# Fitting a minibinder to a greasy patch with a charged rim

How do you cover a greasy patch without stranding the polar groups around it? This site, on a gammaproteobacterial non-ribosomal peptide synthetase (possibly just one domain of it), mixes aromatics and methionines with aspartates, lysines and backbone groups. Any of those polar groups that a binder cuts off from water needs a new partner.

Target sequence: MKYLILLLLAAGGYYAYSSYTKSARQDIPVASYQALLRKAEKTPVTQQEVRLGAKWMAAYVCKDPDFQASGGSSISNCHRKLEIYRDICESRIFDDAPAIFEHISQVKTITKRYLACTGSM

Starting binder, 82 residues: SWIVRRIMRFLARGGSGITEEQIRFLEMFIDFVVDDEDDEGDEGENEDRAKMLKMLIRKLRNKGENPSRLLRRILRLLAQLS

Folding the sequences together gives this model.
């Protein structure tokens, strides 16, 4: 190990601290969709990233017991629908979508369509 | 819209005893469903209401104000948007 590595670790450590809030390395369920939105504010995002974010959001909404109860449903019922419709809705909503999403409004809109299709929302 | 009415029912079930997790869910879901740029017609007034709504939810997350009063203001804004 050379002293050059120590200098890179010091600079990288400071940079890593400032990027820690981006949650790029941490898998926090709420931050996962929010991390997608923060990225979409700054750079284009791929269709695969949006598919992952939409699936995260559907699961997140299904897990909230108070929200499910407000619609007369349950966590179990929401997850059952999600398992049935996840793949069909992913194909129906995303197969005709662009490979790259340049605007955050496009990301939010397609995610709403996915959640409506699966019955999560 | 019906989504806004469901949010209002969600908030009514929680009442003044809303938890930090419920506030985080509300903040994410409101940011998800309320577009302050897609408003048609009188976009100045609806855009201002959307910005005010998001600001009030952020204040609810902070402990500075009475949560019951903030929730009532949030419900009033949601009723105006629906």

Every structure here, and every gain or loss in binding, is a computed estimate rather than a measurement.

At the start, the binder's first helix lies along target residues D66 to G71 and reaches M121. Its second helix crosses target Y33, M57, Y60, V61 and F67 and extends to K108 and K112. Each mutant is made from the best binder so far, the working design, and compared with it.

## 1. F25W/D35E

If the binder is edited by F25W/D35E, it is predicted to bind less strongly. Binder F25 rests against target Y60, V61, D64 and F67, while D35 forms a salt bridge with target K112. Both replacements are larger and may fit poorly, but the mutant has no reliable placement that could tell their effects apart.

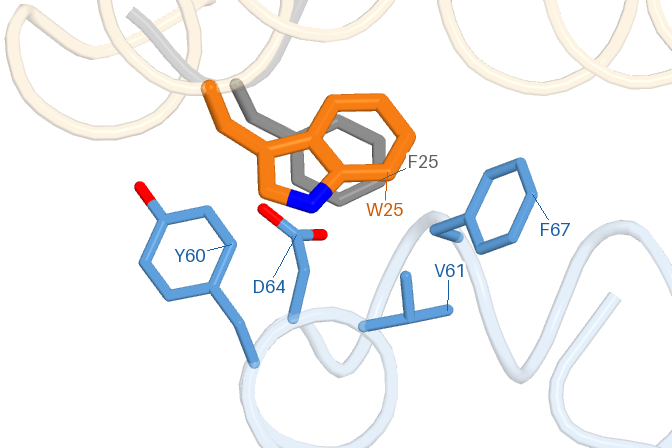
F25W beside target Y60, V61, D64 and F67, with the old side chain gray, the new one orange and target residues blue. Throughout, dashed lines are the polar contacts of just the one model drawn; the discussion ignores those that don't recur across predictions.

## 2. R6L

Introducing R6L is expected to lower binding sharply. Binder R6 lies against target F67 and G71 and hydrogen-bonds to the F67 backbone. Leucine is shorter and its side chain cannot donate that bond, which may explain why the mutant finds no convincing position on the target.

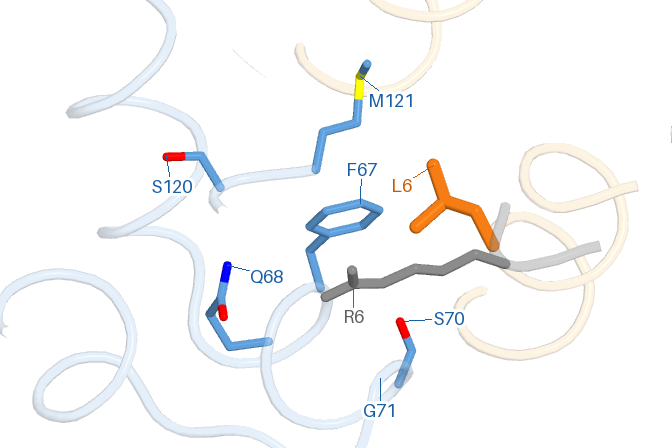
R6L laid onto the earlier design's pose, near target F67, S70 and G71.

## 3. R13E/D35N

The way I read the prediction, R13E/D35N is a large loss for binding. Binder R13 touches target A69 and S70, and a glutamate here would bring negative charge near target D66. Asparagine at 35 gives up the charge that pairs with target K112. Either could matter, and the mutant's placement is too uncertain to say which.

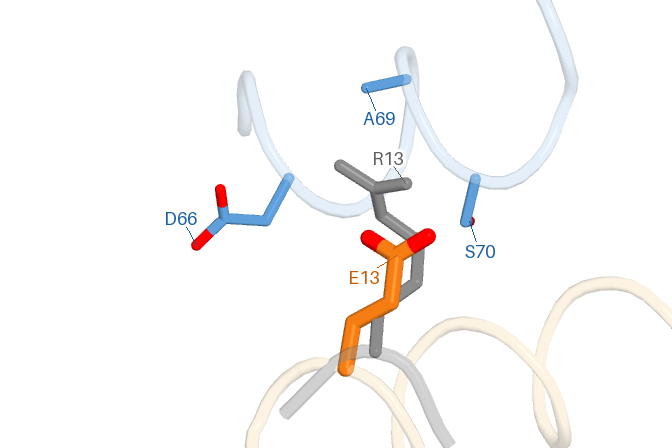
R13E beside target D66, A69 and S70.

## 4. F10A/R13S/F32L

For modelled binding, F10A/R13S/F32L is harmful. Binder F10 covers target D66 and F67, R13 meets A69 and S70, and F32 nestles among Y33, M57, T111, K112, L115 and M121. Shrinking all three probably buries less surface, though no trustworthy complex emerges to show it.

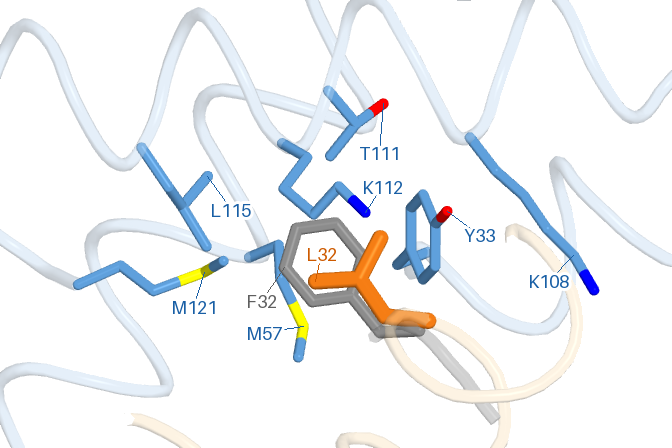
F32L among target Y33, M57, T111, K112, L115 and M121.

## 5. G14A

Mutant G14A has higher predicted affinity than the working design. Binder G14 has no lasting target contact, and alanine only grazes target D66. Nearby, binder R9, F10 and R13 gain contacts with target S70, D64 and D66 respectively, while V33 and D35 lose their bonds to target K112. Alanine favors helices more than glycine does, so it may work by steadying the first helix. G14A joins the working design.

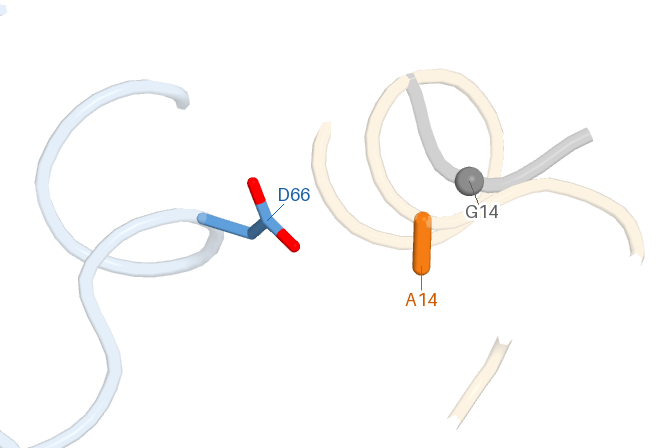
G14A beside target D66.

## 6. I3V/R6K

Relative to the working design, I3V/R6K makes the predicted interaction weaker. Binder I3 just reaches target M121, and valine falls short. Lysine at 6 still touches target F67 but loses arginine's hydrogen bonds to the F67 backbone and S70. Positive charge alone may be insufficient here, although I3V could share the cost.

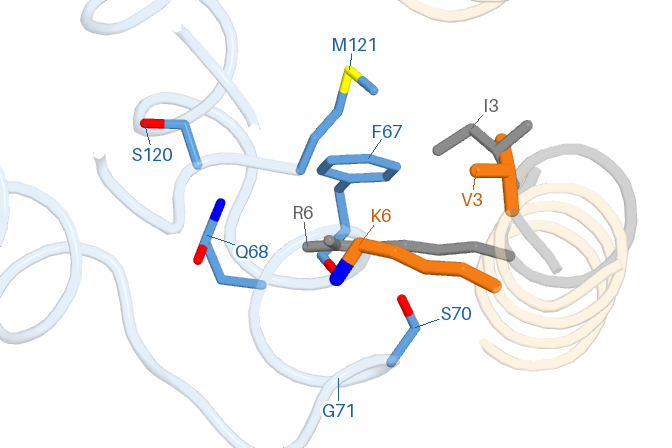
I3V/R6K near target F67, S70, G71 and M121.

## 7. F10K

If the binder is edited by F10K, it is expected to bind far less strongly. Binder F10 touches target D64, D66 and F67. Lysine might seem a natural partner for the aspartates, yet the mutant does not dock convincingly. The ring's contact with F67 is probably worth more than a complementary charge.

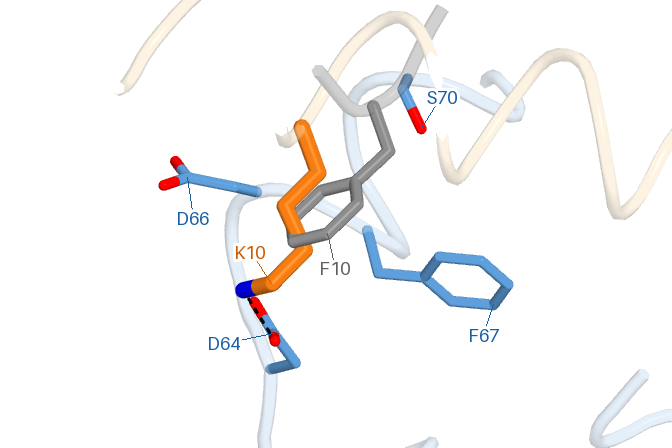
F10K beside target D64, D66 and F67.

## 8. R6F/F25W

Introducing R6F/F25W is predicted to lower binding greatly. Phenylalanine cannot make binder R6's side-chain hydrogen bonds to target F67 and S70, and tryptophan may crowd the spot F25 occupies against target Y60, V61 and F67. With the complex unresolved, both explanations remain inferences.

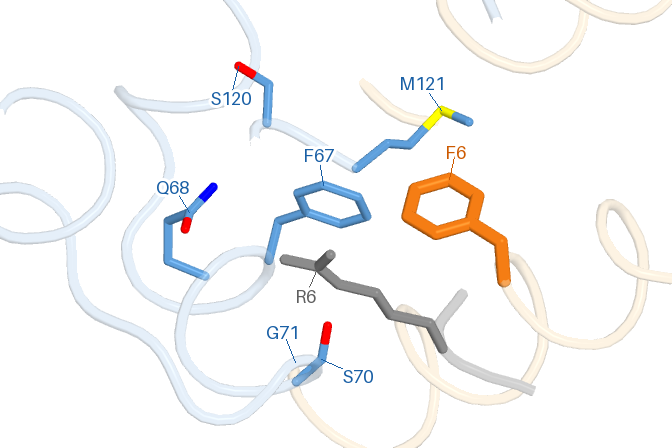
R6F laid onto the earlier design's pose, near target F67, S70 and G71.

## 9. R6V

As I read the model, R6V is a major loss for binding. Valine lacks both the reach and the donor groups that binder R6 brings to target F67, S70 and G71, and no dependable binding position appears. Together with the leucine, lysine and phenylalanine mutants, this points to a need for arginine's flat, hydrogen-bonding guanidinium group.

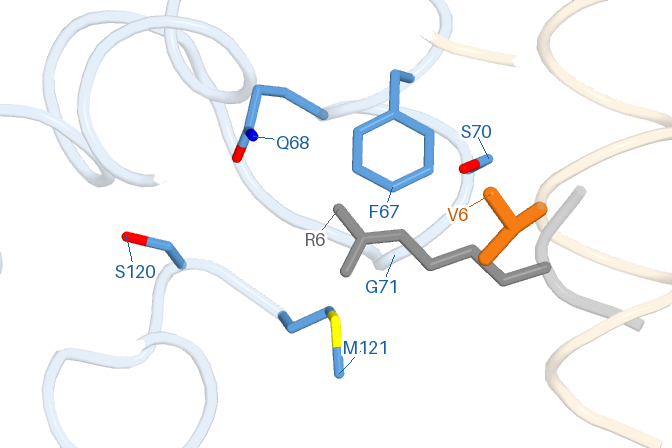
R6V laid onto the earlier design's pose, near target F67, S70 and G71.

## 10. F25Q

For predicted binding, F25Q is very harmful. Binder F25 sits on the hydrophobic surface of target Y60, V61 and F67, where a polar amide is probably a poor substitute, and the mutant's placement becomes uncertain. Given the tryptophan mutants, shape may count here as well as greasiness.

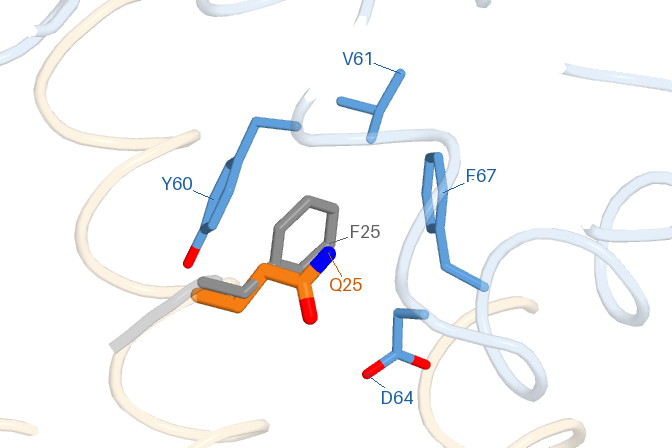
F25Q laid onto the earlier design's pose, near target Y60, V61 and F67.

## 11. M28V/D31S

Mutant M28V/D31S shows higher computed affinity than the working design. Valine keeps binder M28's contacts with target Y33, Q34 and M57 but gives up W56 and Y60. Serine, like the aspartate before it, only brushes target K108. Meanwhile binder E21 gains contact with target V30 and Y60, including a hydrogen bond to the V30 backbone. The smaller side chains may let the second helix settle differently, though neither is tested alone. Both are carried forward.

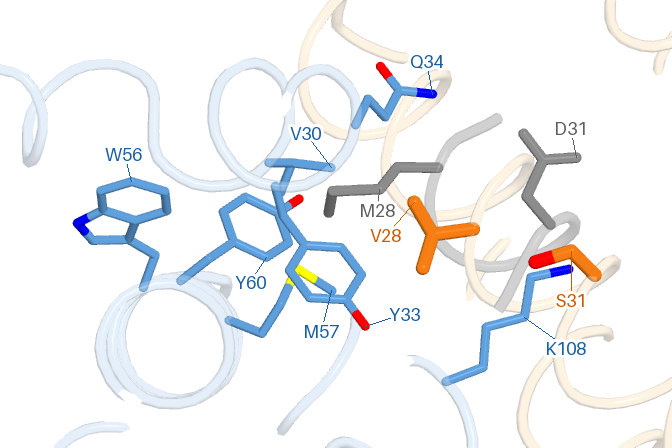
M28V/D31S near target Y33, Q34, M57, Y60 and K108.

## 12. E21G

Compared with the working design, E21G makes the modelled interaction weaker. Glycine loses binder E21's contact and hydrogen bond with target V30 and scarcely reaches Y60. The missing side chain is a plausible cause, and glycine may also loosen the helix.

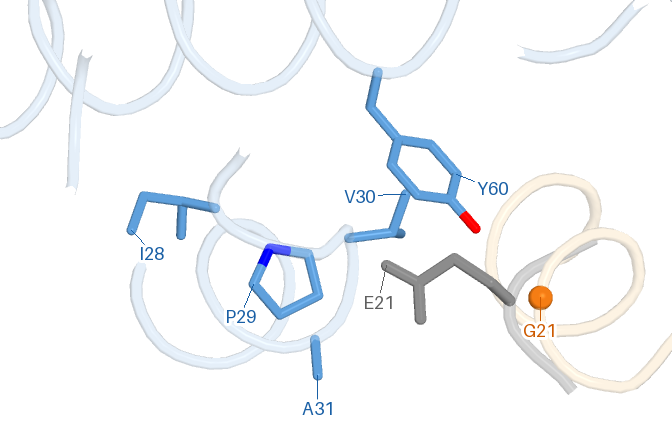
E21G near target V30 and Y60.

## 13. R9H/E21Y/V28I

If the binder is edited by R9H/E21Y/V28I, it is predicted to bind less strongly. Histidine at 9 still touches target S70 but loses the hydrogen bond to its backbone. Tyrosine at 21 trades target V30 for contact with D64 and hydrogen bonds to Y60, while isoleucine at 28 keeps valine's partners. With gains and losses mixed, the contacts single out no cause.

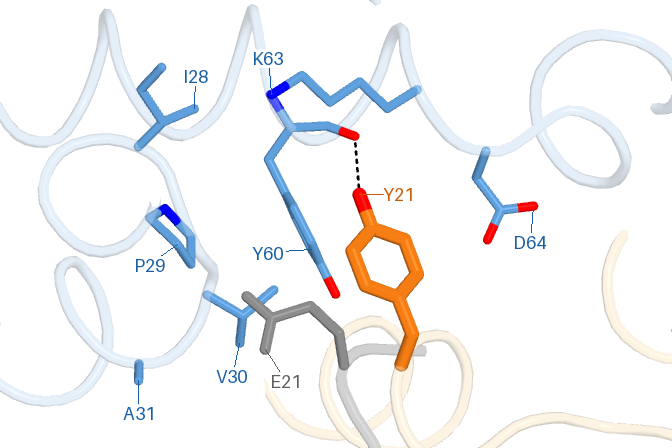
E21Y near target V30, Y60 and D64.

## 14. R13H/Q22N/D35Q

Introducing R13H/Q22N/D35Q is expected to lower binding steeply. Histidine at 13 gains a hydrogen bond to target D66, while the shorter asparagine at 22 loses one, keeping only its bond to D64. Binder D35, by now paired with target K108, swaps that salt bridge for glutamine's hydrogen bond to T109. Giving up charge near both D66 and K108 may cost more than the neutral bonds return.

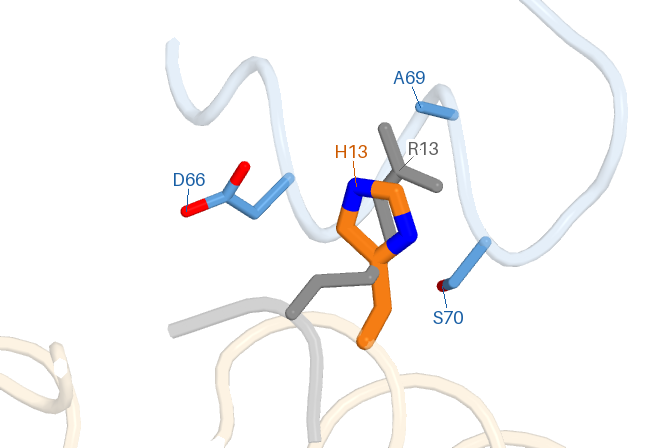
R13H beside target D66, A69 and S70.

## 15. R6K/R13Y/R24Y

To my eye, R6K/R13Y/R24Y is a large predicted loss. Lysine at 6 again drops the hydrogen bonds to target F67 and S70. Tyrosine at 13 keeps target D66 and A69 and adds S70. Tyrosine at 24 hardly meets target Q34, where arginine had a hydrogen bond along with contacts to V30 and A31. The result fits the pattern at position 6, but any of the edits could contribute.

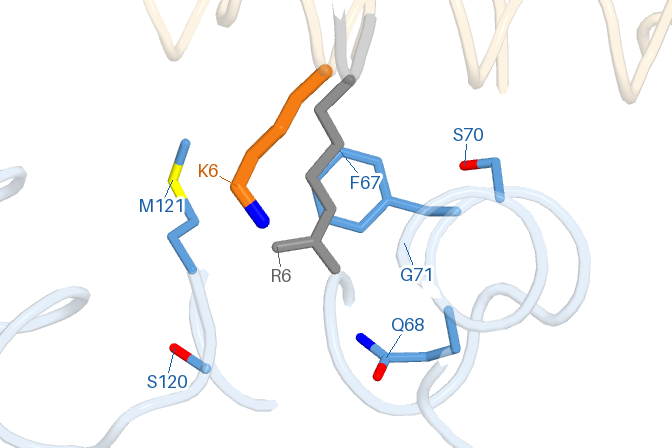
R6K near target F67, S70 and G71.

## 16. L71K

For computed binding, L71K is severely harmful. Neither residue makes lasting target contact from this spot in the binder's fourth helix, so direct contacts do not explain the result. Binder E21 does lose its hold on target V30. Perhaps the leucine supports the binder's fold and a charge disturbs it.

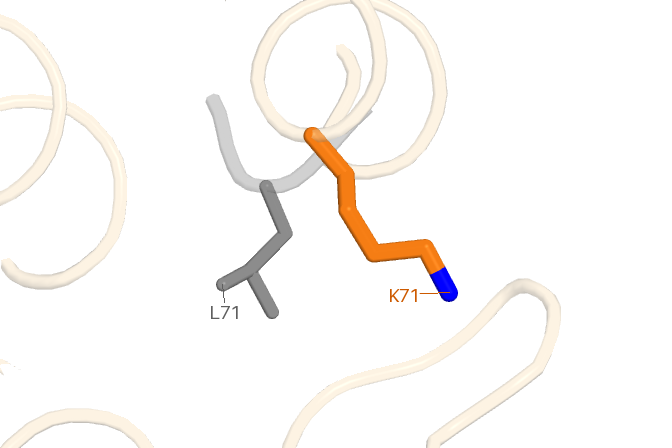
L71K, with no target residue close enough to draw.

## 17. E21H/R24M/E27Q

Mutant E21H/R24M/E27Q has higher predicted affinity than the working design. Histidine at 21 leaves target V30, hydrogen-bonds to Y60 and touches D64. Methionine at 24 gives up arginine's hydrogen bond to target Q34 but lies against Q34, W56 and Y60. Glutamine at 27 lets go of Q34 altogether. A nonpolar side chain against the aromatic rings plausibly helps, but the credit belongs to the set, especially as tyrosine at 21 makes similar contacts in a mutant that fares worse. All three edits are kept.

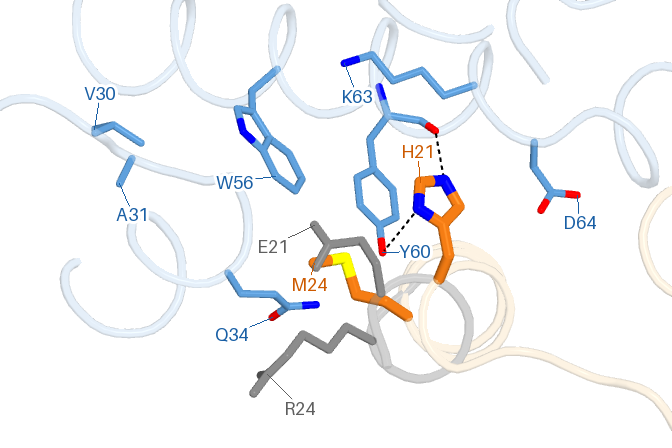
E21H/R24M near target Q34, W56, Y60 and D64.

## 18. R13N/Q27E

Against the working design, R13N/Q27E makes the predicted interaction far weaker. Binder R13 touches target A69 and S70 and hydrogen-bonds to the A69 backbone, whereas asparagine reaches only D66, bonding to its backbone. The restored glutamate at 27 just skims target Q34. Arginine's reach and charge may be what is missing, though the edits are not separated.

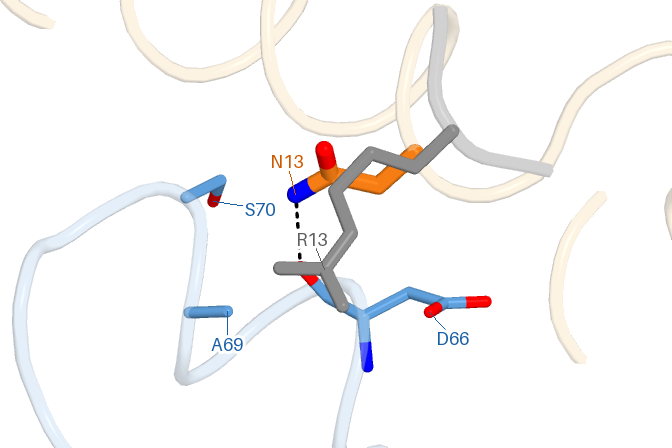
R13N near target D66, A69 and S70, with the old binder laid onto the new pose.

## What this target wants

The best design overall is mutant 17, carrying G14A/E21H/R24M/E27Q/M28V/D31S. It is predicted to bind far better than the starting binder, and its interface is modelled with confidence.

Final binder: SWIVRRIMRFLARAGSGITEHQIMFLQVFISFVVDDEDDEGDEGENEDRAKMLKMLIRKLRNKGENPSRLLRRILRLLAQLS

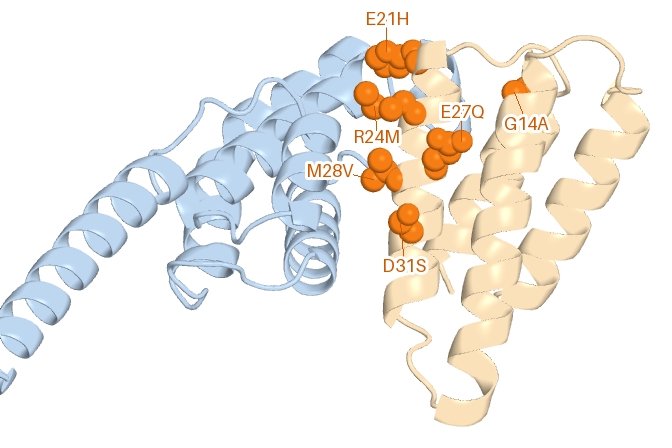
The final complex, with the target pale blue, the binder pale orange and side chains that differ from the start shown as orange spheres.

The predictions favor a hydrophobic center. Binder F10, F25 and F29 gather around target F67, F32 sits against L115 and M121, and W2 and I3 also cover M121. Single edits support phenylalanine at 10 and 25, while F29 and W2 are untested. Compact V28 against target Y33 and M57, and M24 against W56 and Y60, suit the site as parts of combined edits.

At the rim, the predictions favor well-placed hydrogen bonds, above all from arginine at binder position 6 to target S70 and the F67 backbone. Arginine also looks preferable at 13, though it is never replaced alone. Binder H21 bonds to target Y60, Q22 to D64, and D36 pairs with K112. Alanine at 14 is favored, perhaps for helix stability.

The changes to avoid, on these predictions, are replacing R6, putting lysine at 10 or glutamine at 25, stripping position 21 to glycine, and placing a charge at binder position 71, even though it lies away from the interface.